Interviewer: What is the target, and where does the antibody sit?

Designer: It is a glyoxalase from Devosia ginsengisoli, possibly just one domain. The site spans helices and neighbouring loops and strands. All structures and binding changes here are computed, with no measurement to confirm them.

Interviewer: The target sequence is: MQTSSLYPLIQVGDVEATARFYETTLGFTRIFSSDWYVQLRAASEHPFEIALIDQDHDSIPEPARGPSRNVILSFYVEDAAAEYARLSDGALAIAQPLRDEVFGQRHFIAADPNGILLDIITPIEPDPEWLAANSA

The starting Fv, numbered sequentially along each chain, is: VH: QVQLVQSGAEVKKPGASVKVSCKASGYTYNINQINWVRQAPGQGLEWMGNINTQFGTTNYNEKFKNRVTMTRDTSTSTVYMELSSLRSEDTAVYYCARLYVYEFDYWGQGTLVTVSS VL: DIVMTQSPDSLAVSLGERATINCKSSQSLAAEYNNDNLLTWYQQKPGQPPKLLIYWASTRASGVPDRFSGSGSGTDFTLTISSLQAEDVAVYYCQNAKKRPFTFGGGTKVEIK

The two are predicted to dock like this:
Amino acid sequence: MQTSSLYPLIQVGDVEATARFYETTLGFTRIFSSDWYVQLRAASEHPFEIALIDQDHDSIPEPARGPSRNVILSFYVEDAAAEYARLSDGALAIAQPLRDEVFGQRHFIAADPNGILLDIITPIEPDPEWLAANSA
Amino acid sequence: QVQLVQSGAEVKKPGASVKVSCKASGYTYNINQINWVRQAPGQGLEWMGNINTQFGTTNYNEKFKNRVTMTRDTSTSTVYMELSSLRSEDTAVYYCARLYVYEFDYWGQGTLVTVSS
Amino acid sequence: DIVMTQSPDSLAVSLGERATINCKSSQSLAAEYNNDNLLTWYQQKPGQPPKLLIYWASTRASGVPDRFSGSGSGTDFTLTISSLQAEDVAVYYCQNAKKRPFTFGGGTKVEIK
């Protein structure tokens, strides 16, 4: 299957408020907007997109209607520590403070207004001892 | 819809503690931060701190950091604010409010705490 | 802490006339992206909790009449009631929504002249 585009479609309770969160907090821009659906593009040279849909909209098969759950959106960024310094003293919910992982991530985890996790990551060198233990 | 219902009025003596509850309903699928704001009689609004209802993480205004504790019970969708070492100037109406993105969009009815000897 | 300063402390306006409330912050409330301003206005009537009125400096909350408008950016903000109604008698508060502690202005009491 050859694909010309791919994006997660996230079911939310308030499309407009969620779209404005991604714009204001993470620098997304709107490509398309309606009262029940918004398409957003990340602040990237690449065409990375997400979309938001009213969780009760008729275009969703009835048994699948409801809020999206248990999703993590992962963002590789130049400087996760700088993003943490910028975002951690305001209204953004921080689920996990900035820390370095032995497996090679400097990151923090936030949450959007709907409970979708936002993992903001800068790659770092893995701990050598960990890497040795996990290299077959 | 979204509703925040607070516990009833309290009368306390100086040096005591008070624990105010705030029960949320109407949005069980969303992560929220519940903020506490107080208002002394005839005065303005003062932010005390907040708690994230999913993770239990808290942020306190430095003015209250050593006297305030915020907790939650996820099974009942209830948050609590406890203020210790009460003084007469702590007499106020205490509000809980839901933080939605950047605004407090729903407020509890308020809980009057009176501190008098 | 971001200090929020409202003026005037009280305001008497005839029915149908324009009411203007000013709010100044000690630091910029402009967000880094989209130049949104993270300032919120609340209305509080006697014996009631505050009610959300305007957020992001200029966006009316659901159910708020068109006569309420917010404007301004950076450190200077204005709430305008274009034609005062009897039910608009209240105290109005601005709030820093950008940075903890989320401080409020001192309030502006609006009365009928």
């Amino acid at each position: 299957m050859q694909t010309s585009s791919l994006y997660p479609l996230i079911q939310v309770g308030d499309v407009e408020a969620t779209a404005r969160f991604y714009e204001t907090t993470l620098g997304f821009t709107r490509i398309f907007s309606s009262d029940w659906y918004v398409q957003l593009r990340a602040a990237s040279e690449h065409p990375f997109e997400i979309a938001l849909i009213d969780q009760d909209h008729d275009s969703i098969p009835e048994p699948a209607r409801g809020p999206s759950r248990n999703v993590i959106l992962s963002f590789y960024v130049e400087d996760a520590a700088a993003e943490y310094a910028r975002l951690s003293d305001g209204a953004l919910a921080i689920a996990q403070p900035l820390r370095d992982e032995v497996f090679g991530q400097r990151h923090f985890i936030a949450a959007d207004p709907n409970g979708i996790l936002l993992d903001i990551i800068t790659p770092i060198e893995p701990d050598p001892e960990w890497l040795a233990a996990n290299s077959a | 819809q979204v509703q925040l219902v607070q516990s009833g009025a309290e009368v306390k003596k100086p040096g005591a503690s008070v624990k105010v509850s705030c029960k949320a309903s109407g949005y069980t699928y969303n992560i929220n931060q519940i903020n506490w704001v107080r208002q002394a009689p005839g005065q303005g609004l003062e932010w005390m701190g907040n708690i994230n209802t999913q993770f239990g993480t808290t942020n306190y205004n430095e003015k209250f950091k050593n006297r305030v504790t915020m907790t939650r019970d996820t099974s009942t969708s209830t948050v609590y604010m406890e203020l210790s070492s009460l003084r007469s100037e702590d007499t106020a109406v205490y509000y809980c409010a839901r933080l939605y993105v950047y605004e407090f969009d729903y407020w509890g009815q308020g809980t009057l705490v009176t501190v008098s000897s | 802490d971001i200090v929020m300063t409202q003026s005037p402390d009280s305001l008497a306006v005839s029915l149908g006339e324009r009411a203007t409330i000013n709010c100044k912050s000690s630091q910029s409330l402009a967000a880094e992206y989209n130049n949104d301003n993270l300032l919120t206005w609340y209305q509080q009537k006697p014996g009631q909790p505050p009610k959300l009125l305007i957020y992001w400096a200029s966006t009316r909350a659901s159910g708020v009449p068109d006569r309420f408008s917010g404007s301004g950016s950076g450190t200077d903000f204005t709430l305008t009631i274009s034609s005062l109604q009897a039910e608009d008698v209240a105290v109005y508060y601005c709030q820093n929504a950008k940075k903890r502690p989320f401080t409020f202005g001192g309030g502006t009491k609006v009365e009928i002249k």

What does VH Y29L with VL T59I do?

Designer: Y29 rests on target P67, and T59 hydrogen-bonds to target R20. Predicted binding is essentially unchanged, so the starting design stays. Both contacts fade, suggesting neither is essential.

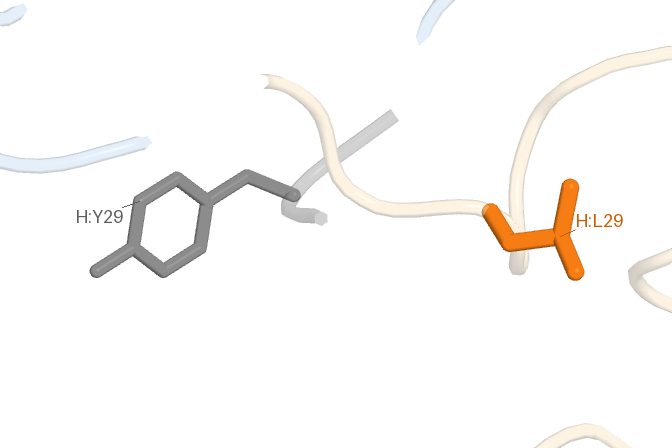
VH Y29L, with no target residue near enough to draw; close-ups show old side chains gray, new ones orange and target residues blue. Throughout, dashed lines are the polar contacts of just the one model drawn; the discussion ignores those that don't recur across predictions.

Interviewer: And VH I31V/Q33E/T57N?

Designer: On the target, I31 touches G115, T57 grazes I94, and Q33 contacts A93 and hydrogen-bonds to A91's backbone. The candidate comes out behind in the prediction. V31 adds N114 and N57 bonds to I94's backbone, but E33 loses the A91 bond, perhaps because glutamate cannot donate one.

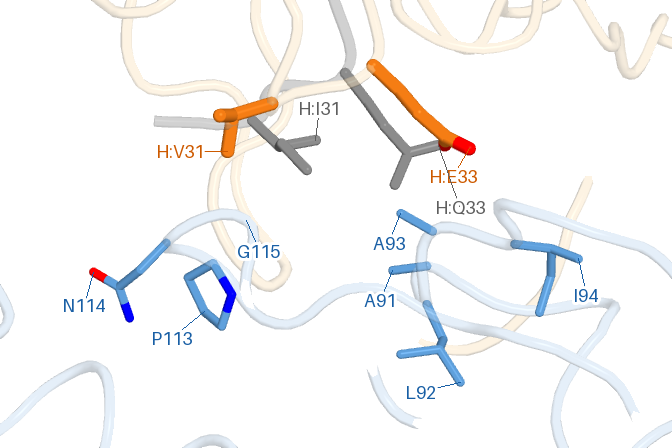
VH I31V/Q33E beside target A91–I94 and P113–G115.

Interviewer: What about VL T59Y/F102N?

Designer: T59 bonds to target R20, while F102 covers target G90 and A91. The pair is predicted to diminish binding. Neither replacement holds a contact, and uncovering that small-residue loop is the likelier cost.

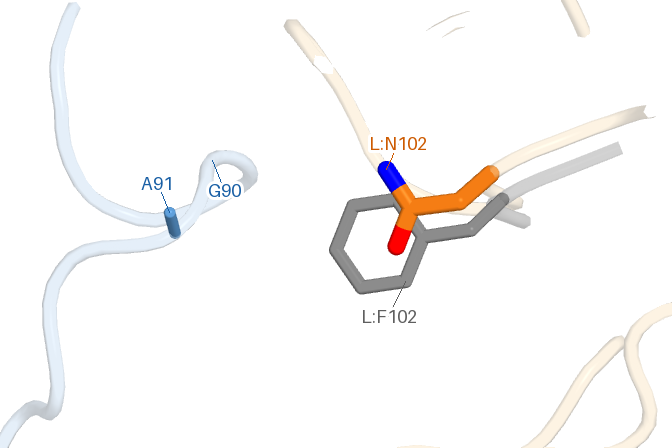
VL F102N beside target G90 and A91.

Interviewer: How does VH I31V fare with VL A31V?

Designer: I31 lies against target G115, and A31 just reaches target T24. This comes out ahead in the prediction and becomes the best design so far. VH V31 shifts to N114, while VL V31 settles against T24. Added nonpolar contact with the helix may help, though neither mutation is isolated.

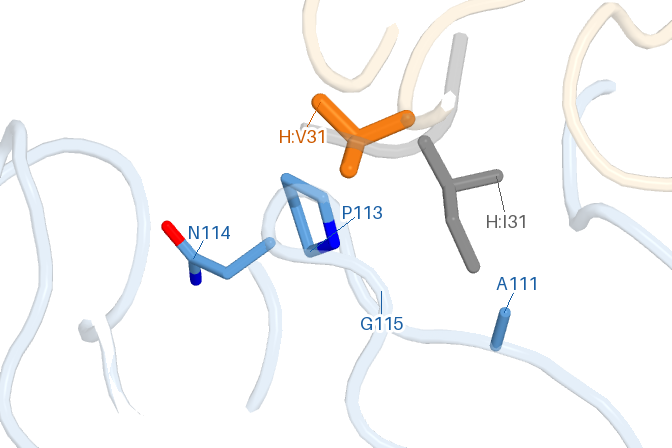
VH I31V beside target A111 and P113–G115.

Interviewer: Building on that, VH Q33F with VL E32L?

Designer: Q33 contacts target A91 and A93, and E32 forms a salt bridge with target R86. The mutations are predicted to boost binding and are kept. F33 lies on A93 and L32 along R86. Nonpolar packing may outweigh the lost polar bonds, which compete with water.

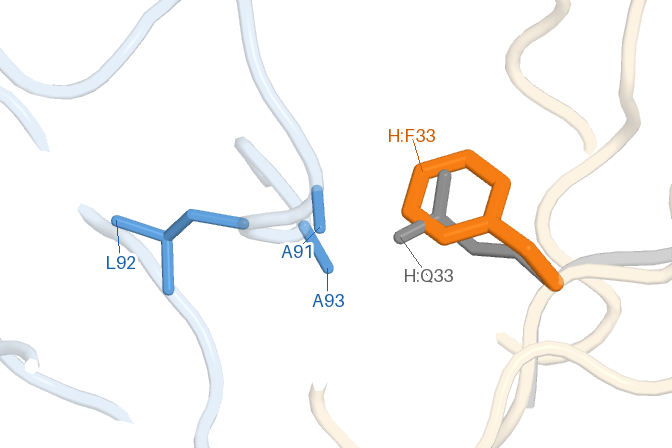
VH Q33F beside target A91–A93.

Interviewer: Now VH T57S/Y100D with VL Y55F?

Designer: Y100 hydrogen-bonds to target D14 and leans on it and A17; T57 and Y55 only brush target I94 and R20. The prediction puts this behind. D100 merely skims P113, while the other two stay marginal. Trading a ring for negative charge near D14 probably hurts.

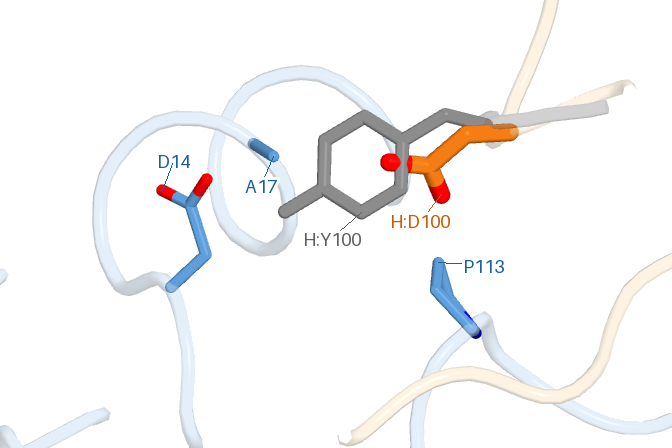
VH Y100D with target D14, A17 and P113.

Interviewer: What happens with VH Y102R and VL V31A/Y33L?

Designer: Y102 bonds to target T25 and covers A91, V31 touches target T24, and Y33 spans target T25–G27. Predicted binding diminishes sharply. R102 and A31 hardly reach the target, and L33 slides from T25 toward R86. All three loosen contact with the helix, so the cost may be shared.

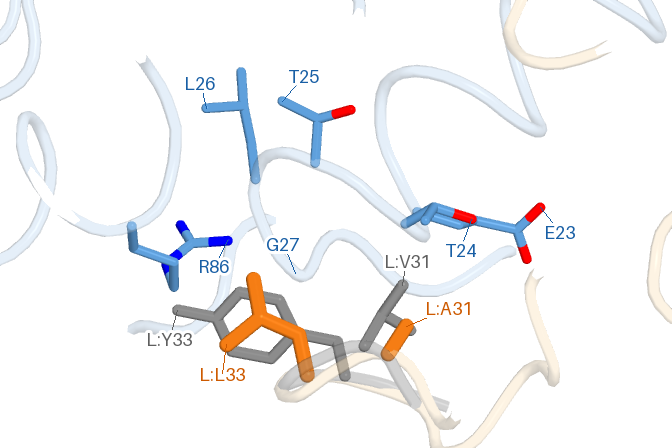
VL V31A/Y33L beside target E23–G27 and R86.

Interviewer: And VH L99K/Y102L?

Designer: Both original residues press on target A91, and Y102 also bonds to target T25. This comes out far behind in the prediction. K99 still meets A91, but L102 only grazes it and T24. Losing the ring and placing charge against alanine could both contribute.

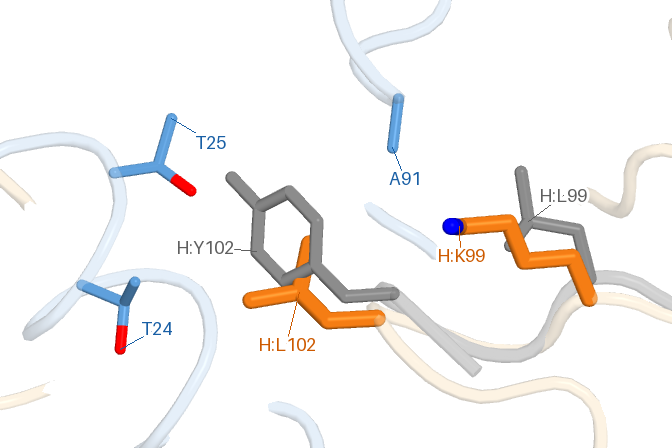
VH L99K/Y102L with target T24, T25 and A91.

Interviewer: How about VH Y29D/E103V with VL L38F?

Designer: None of those residues has a steady contact in the best design so far. Together the mutations are predicted to boost binding, and they carry forward. Only F38 reaches the target, faintly at T24, so direct contacts don't explain it. The effect may be indirect: VH F33 spreads over target A91–A93, and VH V31 gains a backbone bond to target P113.

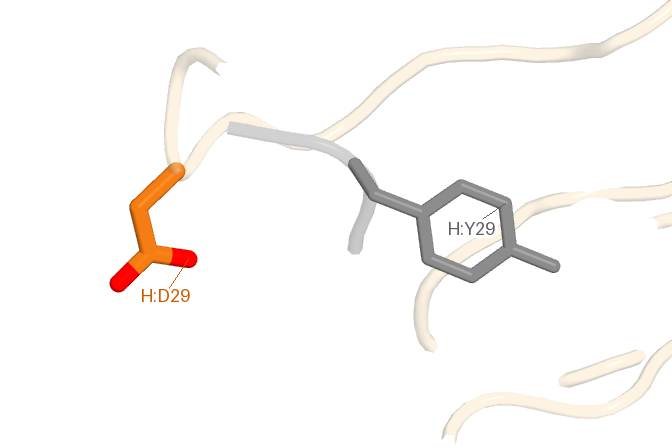
VH Y29D, with no target residue close enough to show.

Interviewer: What does VH V31I/F33Q do from there?

Designer: V31 holds target P113, and F33 covers target A91–A93. The prediction comes out level, and the best design so far stands. I31 loses contact, while Q33 regains its A91 bond. These reversals hint that the earlier gains owe more to their VL partners, although the background has changed.

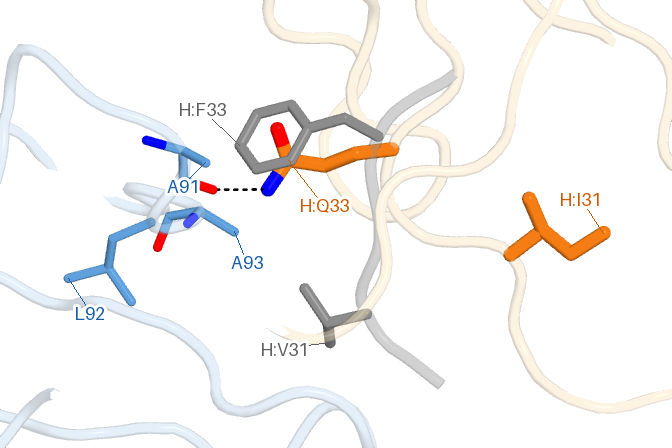
VH V31I/F33Q with target A91–A93.

Interviewer: And VH F33Y with VL T59D?

Designer: F33 sits on target A91–A93; T59 now has no stable contact. Predicted binding holds steady, so neither is adopted. Y33 bonds to L92's backbone but packs less broadly, and D59 pairs with target R20. The new polar bonds may only repay the cost of shedding water.

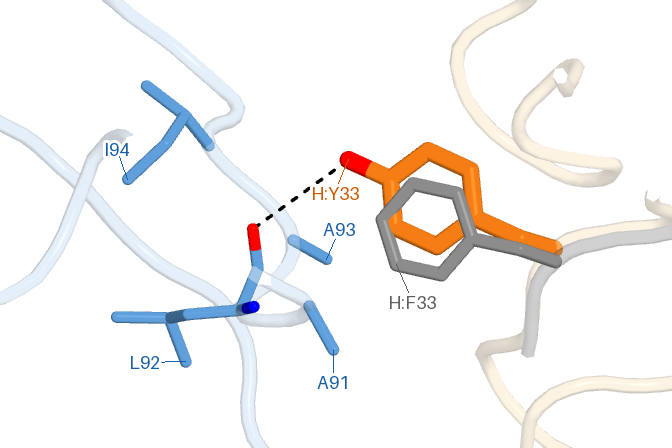
VH F33Y beside target A91–I94.

Interviewer: What about VH F33W with VL R100L?

Designer: F33 covers target A91–A93. R100 hydrogen-bonds to the backbone of target S88, D89 and G90. These mutations are predicted to diminish binding greatly. W33 bonds to A91 but leaves L92, and L100 keeps only the backbone-to-backbone bond with D89. Arginine's lost bonds probably matter, and tryptophan's bulk may add strain.

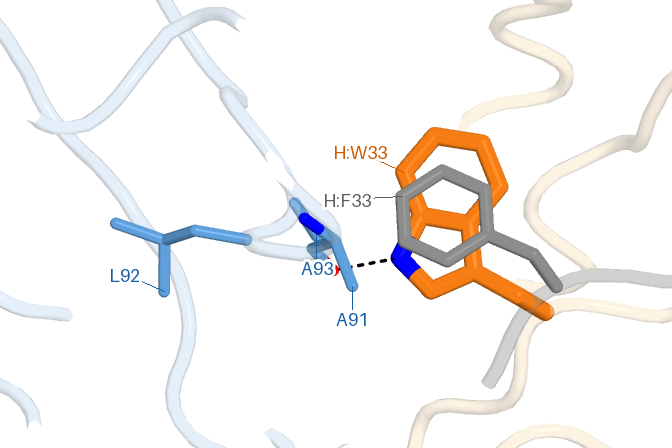
VH F33W with target A91–A93.

Interviewer: How does VL N34K/D36Y fare?

Designer: N34 hydrogen-bonds to target E23's backbone, and D36 to target T24. It comes out behind in the prediction. K34 gains a salt bridge with E23 and Y36 rests on T24, but both original bonds go. Short polar side chains seem to fit this helix edge better.

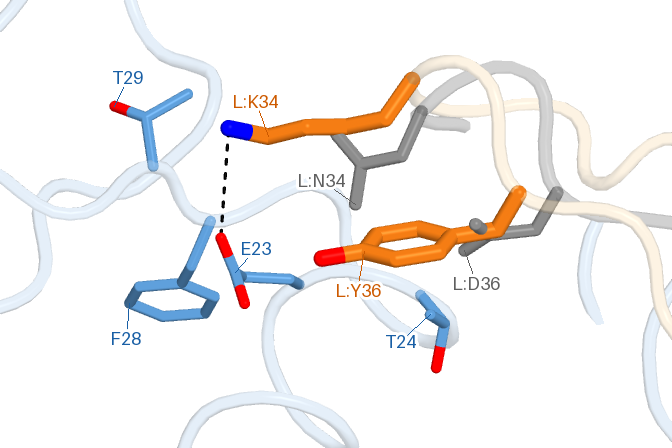
VL N34K/D36Y with target E23, T24, F28 and T29.

Interviewer: And VH Y102F with VL T59I?

Designer: Y102 lies on target T24 and A91 and bonds to T25; T59 is unengaged. Binding is predicted to stay about the same, so nothing carries forward. F102 loses the bond but keeps the packing and adds F21, while I59 skims R20. Given the arginine and leucine results, the ring seems more important than its hydroxyl.

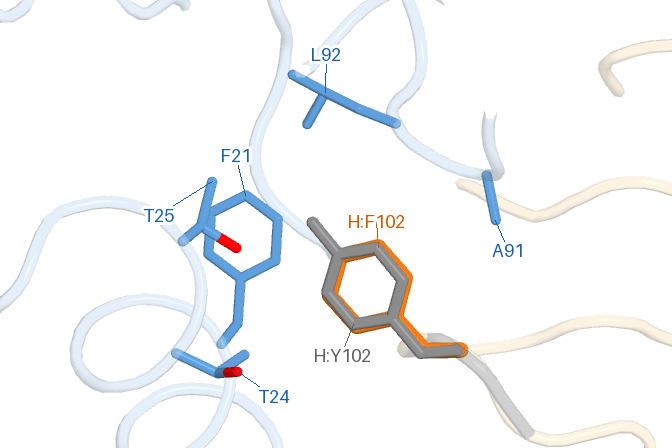
VH Y102F with target F21, T24, T25, A91 and L92.

Interviewer: What of VH D29N with VL N35D/R100I?

Designer: Only R100 has steady contacts, bonding along target S88–G90. The set is predicted to diminish binding. N29 brushes target P113 and N114, and D35 stays free. I100 touches D89 and G90 but lacks the S88 and G90 bonds, a plausible cause.

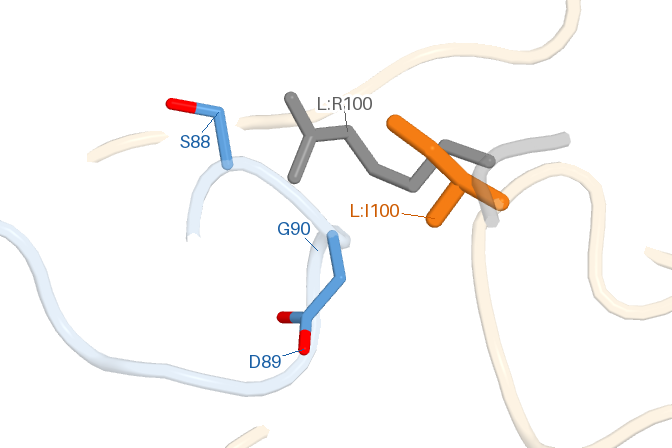
VL R100I beside target S88–G90.

Interviewer: And VH F33V/L99A?

Designer: Both original residues meet target A91, with F33 extending over L92 and A93. The candidate falls behind in the prediction. Neither smaller side chain keeps a contact, probably leaving a gap over the loop.

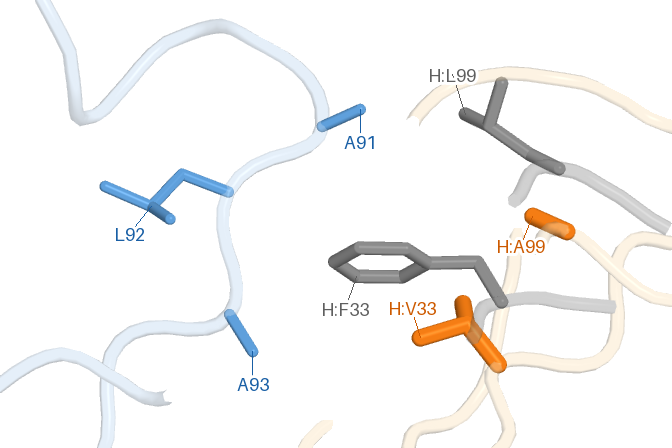
VH F33V/L99A with target A91–A93.

Interviewer: What about VH F55L with VL R100F?

Designer: F55 covers target A93–A95 and A111, and R100 grips target S88–G90. Predicted binding diminishes. L55 retains only A95, and F100 loses the S88 and G90 bonds. Either could matter, but all three nonpolar replacements for R100 appear in weaker predicted designs.

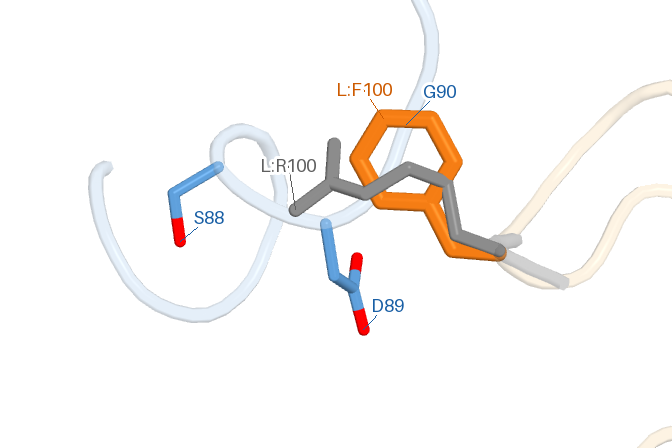
VL R100F beside target S88–G90.

Interviewer: Which design is best overall?

Designer: The one with VH Y29D/I31V/Q33F/E103V and VL A31V/E32L/L38F, which comes out far ahead of the start, with a confidently predicted interface.

Its sequence is: VH: QVQLVQSGAEVKKPGASVKVSCKASGYTDNVNFINWVRQAPGQGLEWMGNINTQFGTTNYNEKFKNRVTMTRDTSTSTVYMELSSLRSEDTAVYYCARLYVYVFDYWGQGTLVTVSS VL: DIVMTQSPDSLAVSLGERATINCKSSQSLAVLYNNDNFLTWYQQKPGQPPKLLIYWASTRASGVPDRFSGSGSGTDFTLTISSLQAEDVAVYYCQNAKKRPFTFGGGTKVEIK

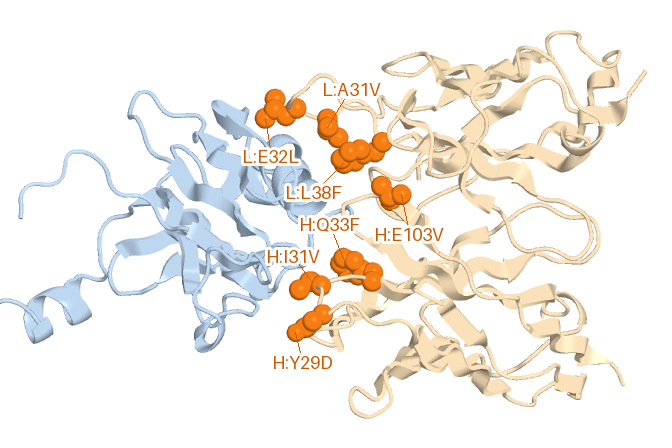
The final complex, with target pale blue, binder pale orange and mutated side chains as orange spheres.

Interviewer: So what does this target want from a binder?

Designer: The predictions favor nonpolar cover over target G90–A95, supplied by VH F55, L99 and F33 and VL F102, although VH 33 also accepts glutamine or tyrosine. Along the target helix, they favor an aromatic ring at VH 102, alongside VH Y100 and VL Y33, with VL V31 near T24 and VL L32 on R86.

The favored polar contacts are VL R100 on the target's S88–G90 backbone and VL N34 and D36 on target E23 and T24. VL 59 tolerates several side chains. The predictions argue against shrinking the packing residues, putting charges in their place or making VL 100 nonpolar. Because mutations always come in groups, each single-position preference remains an inference.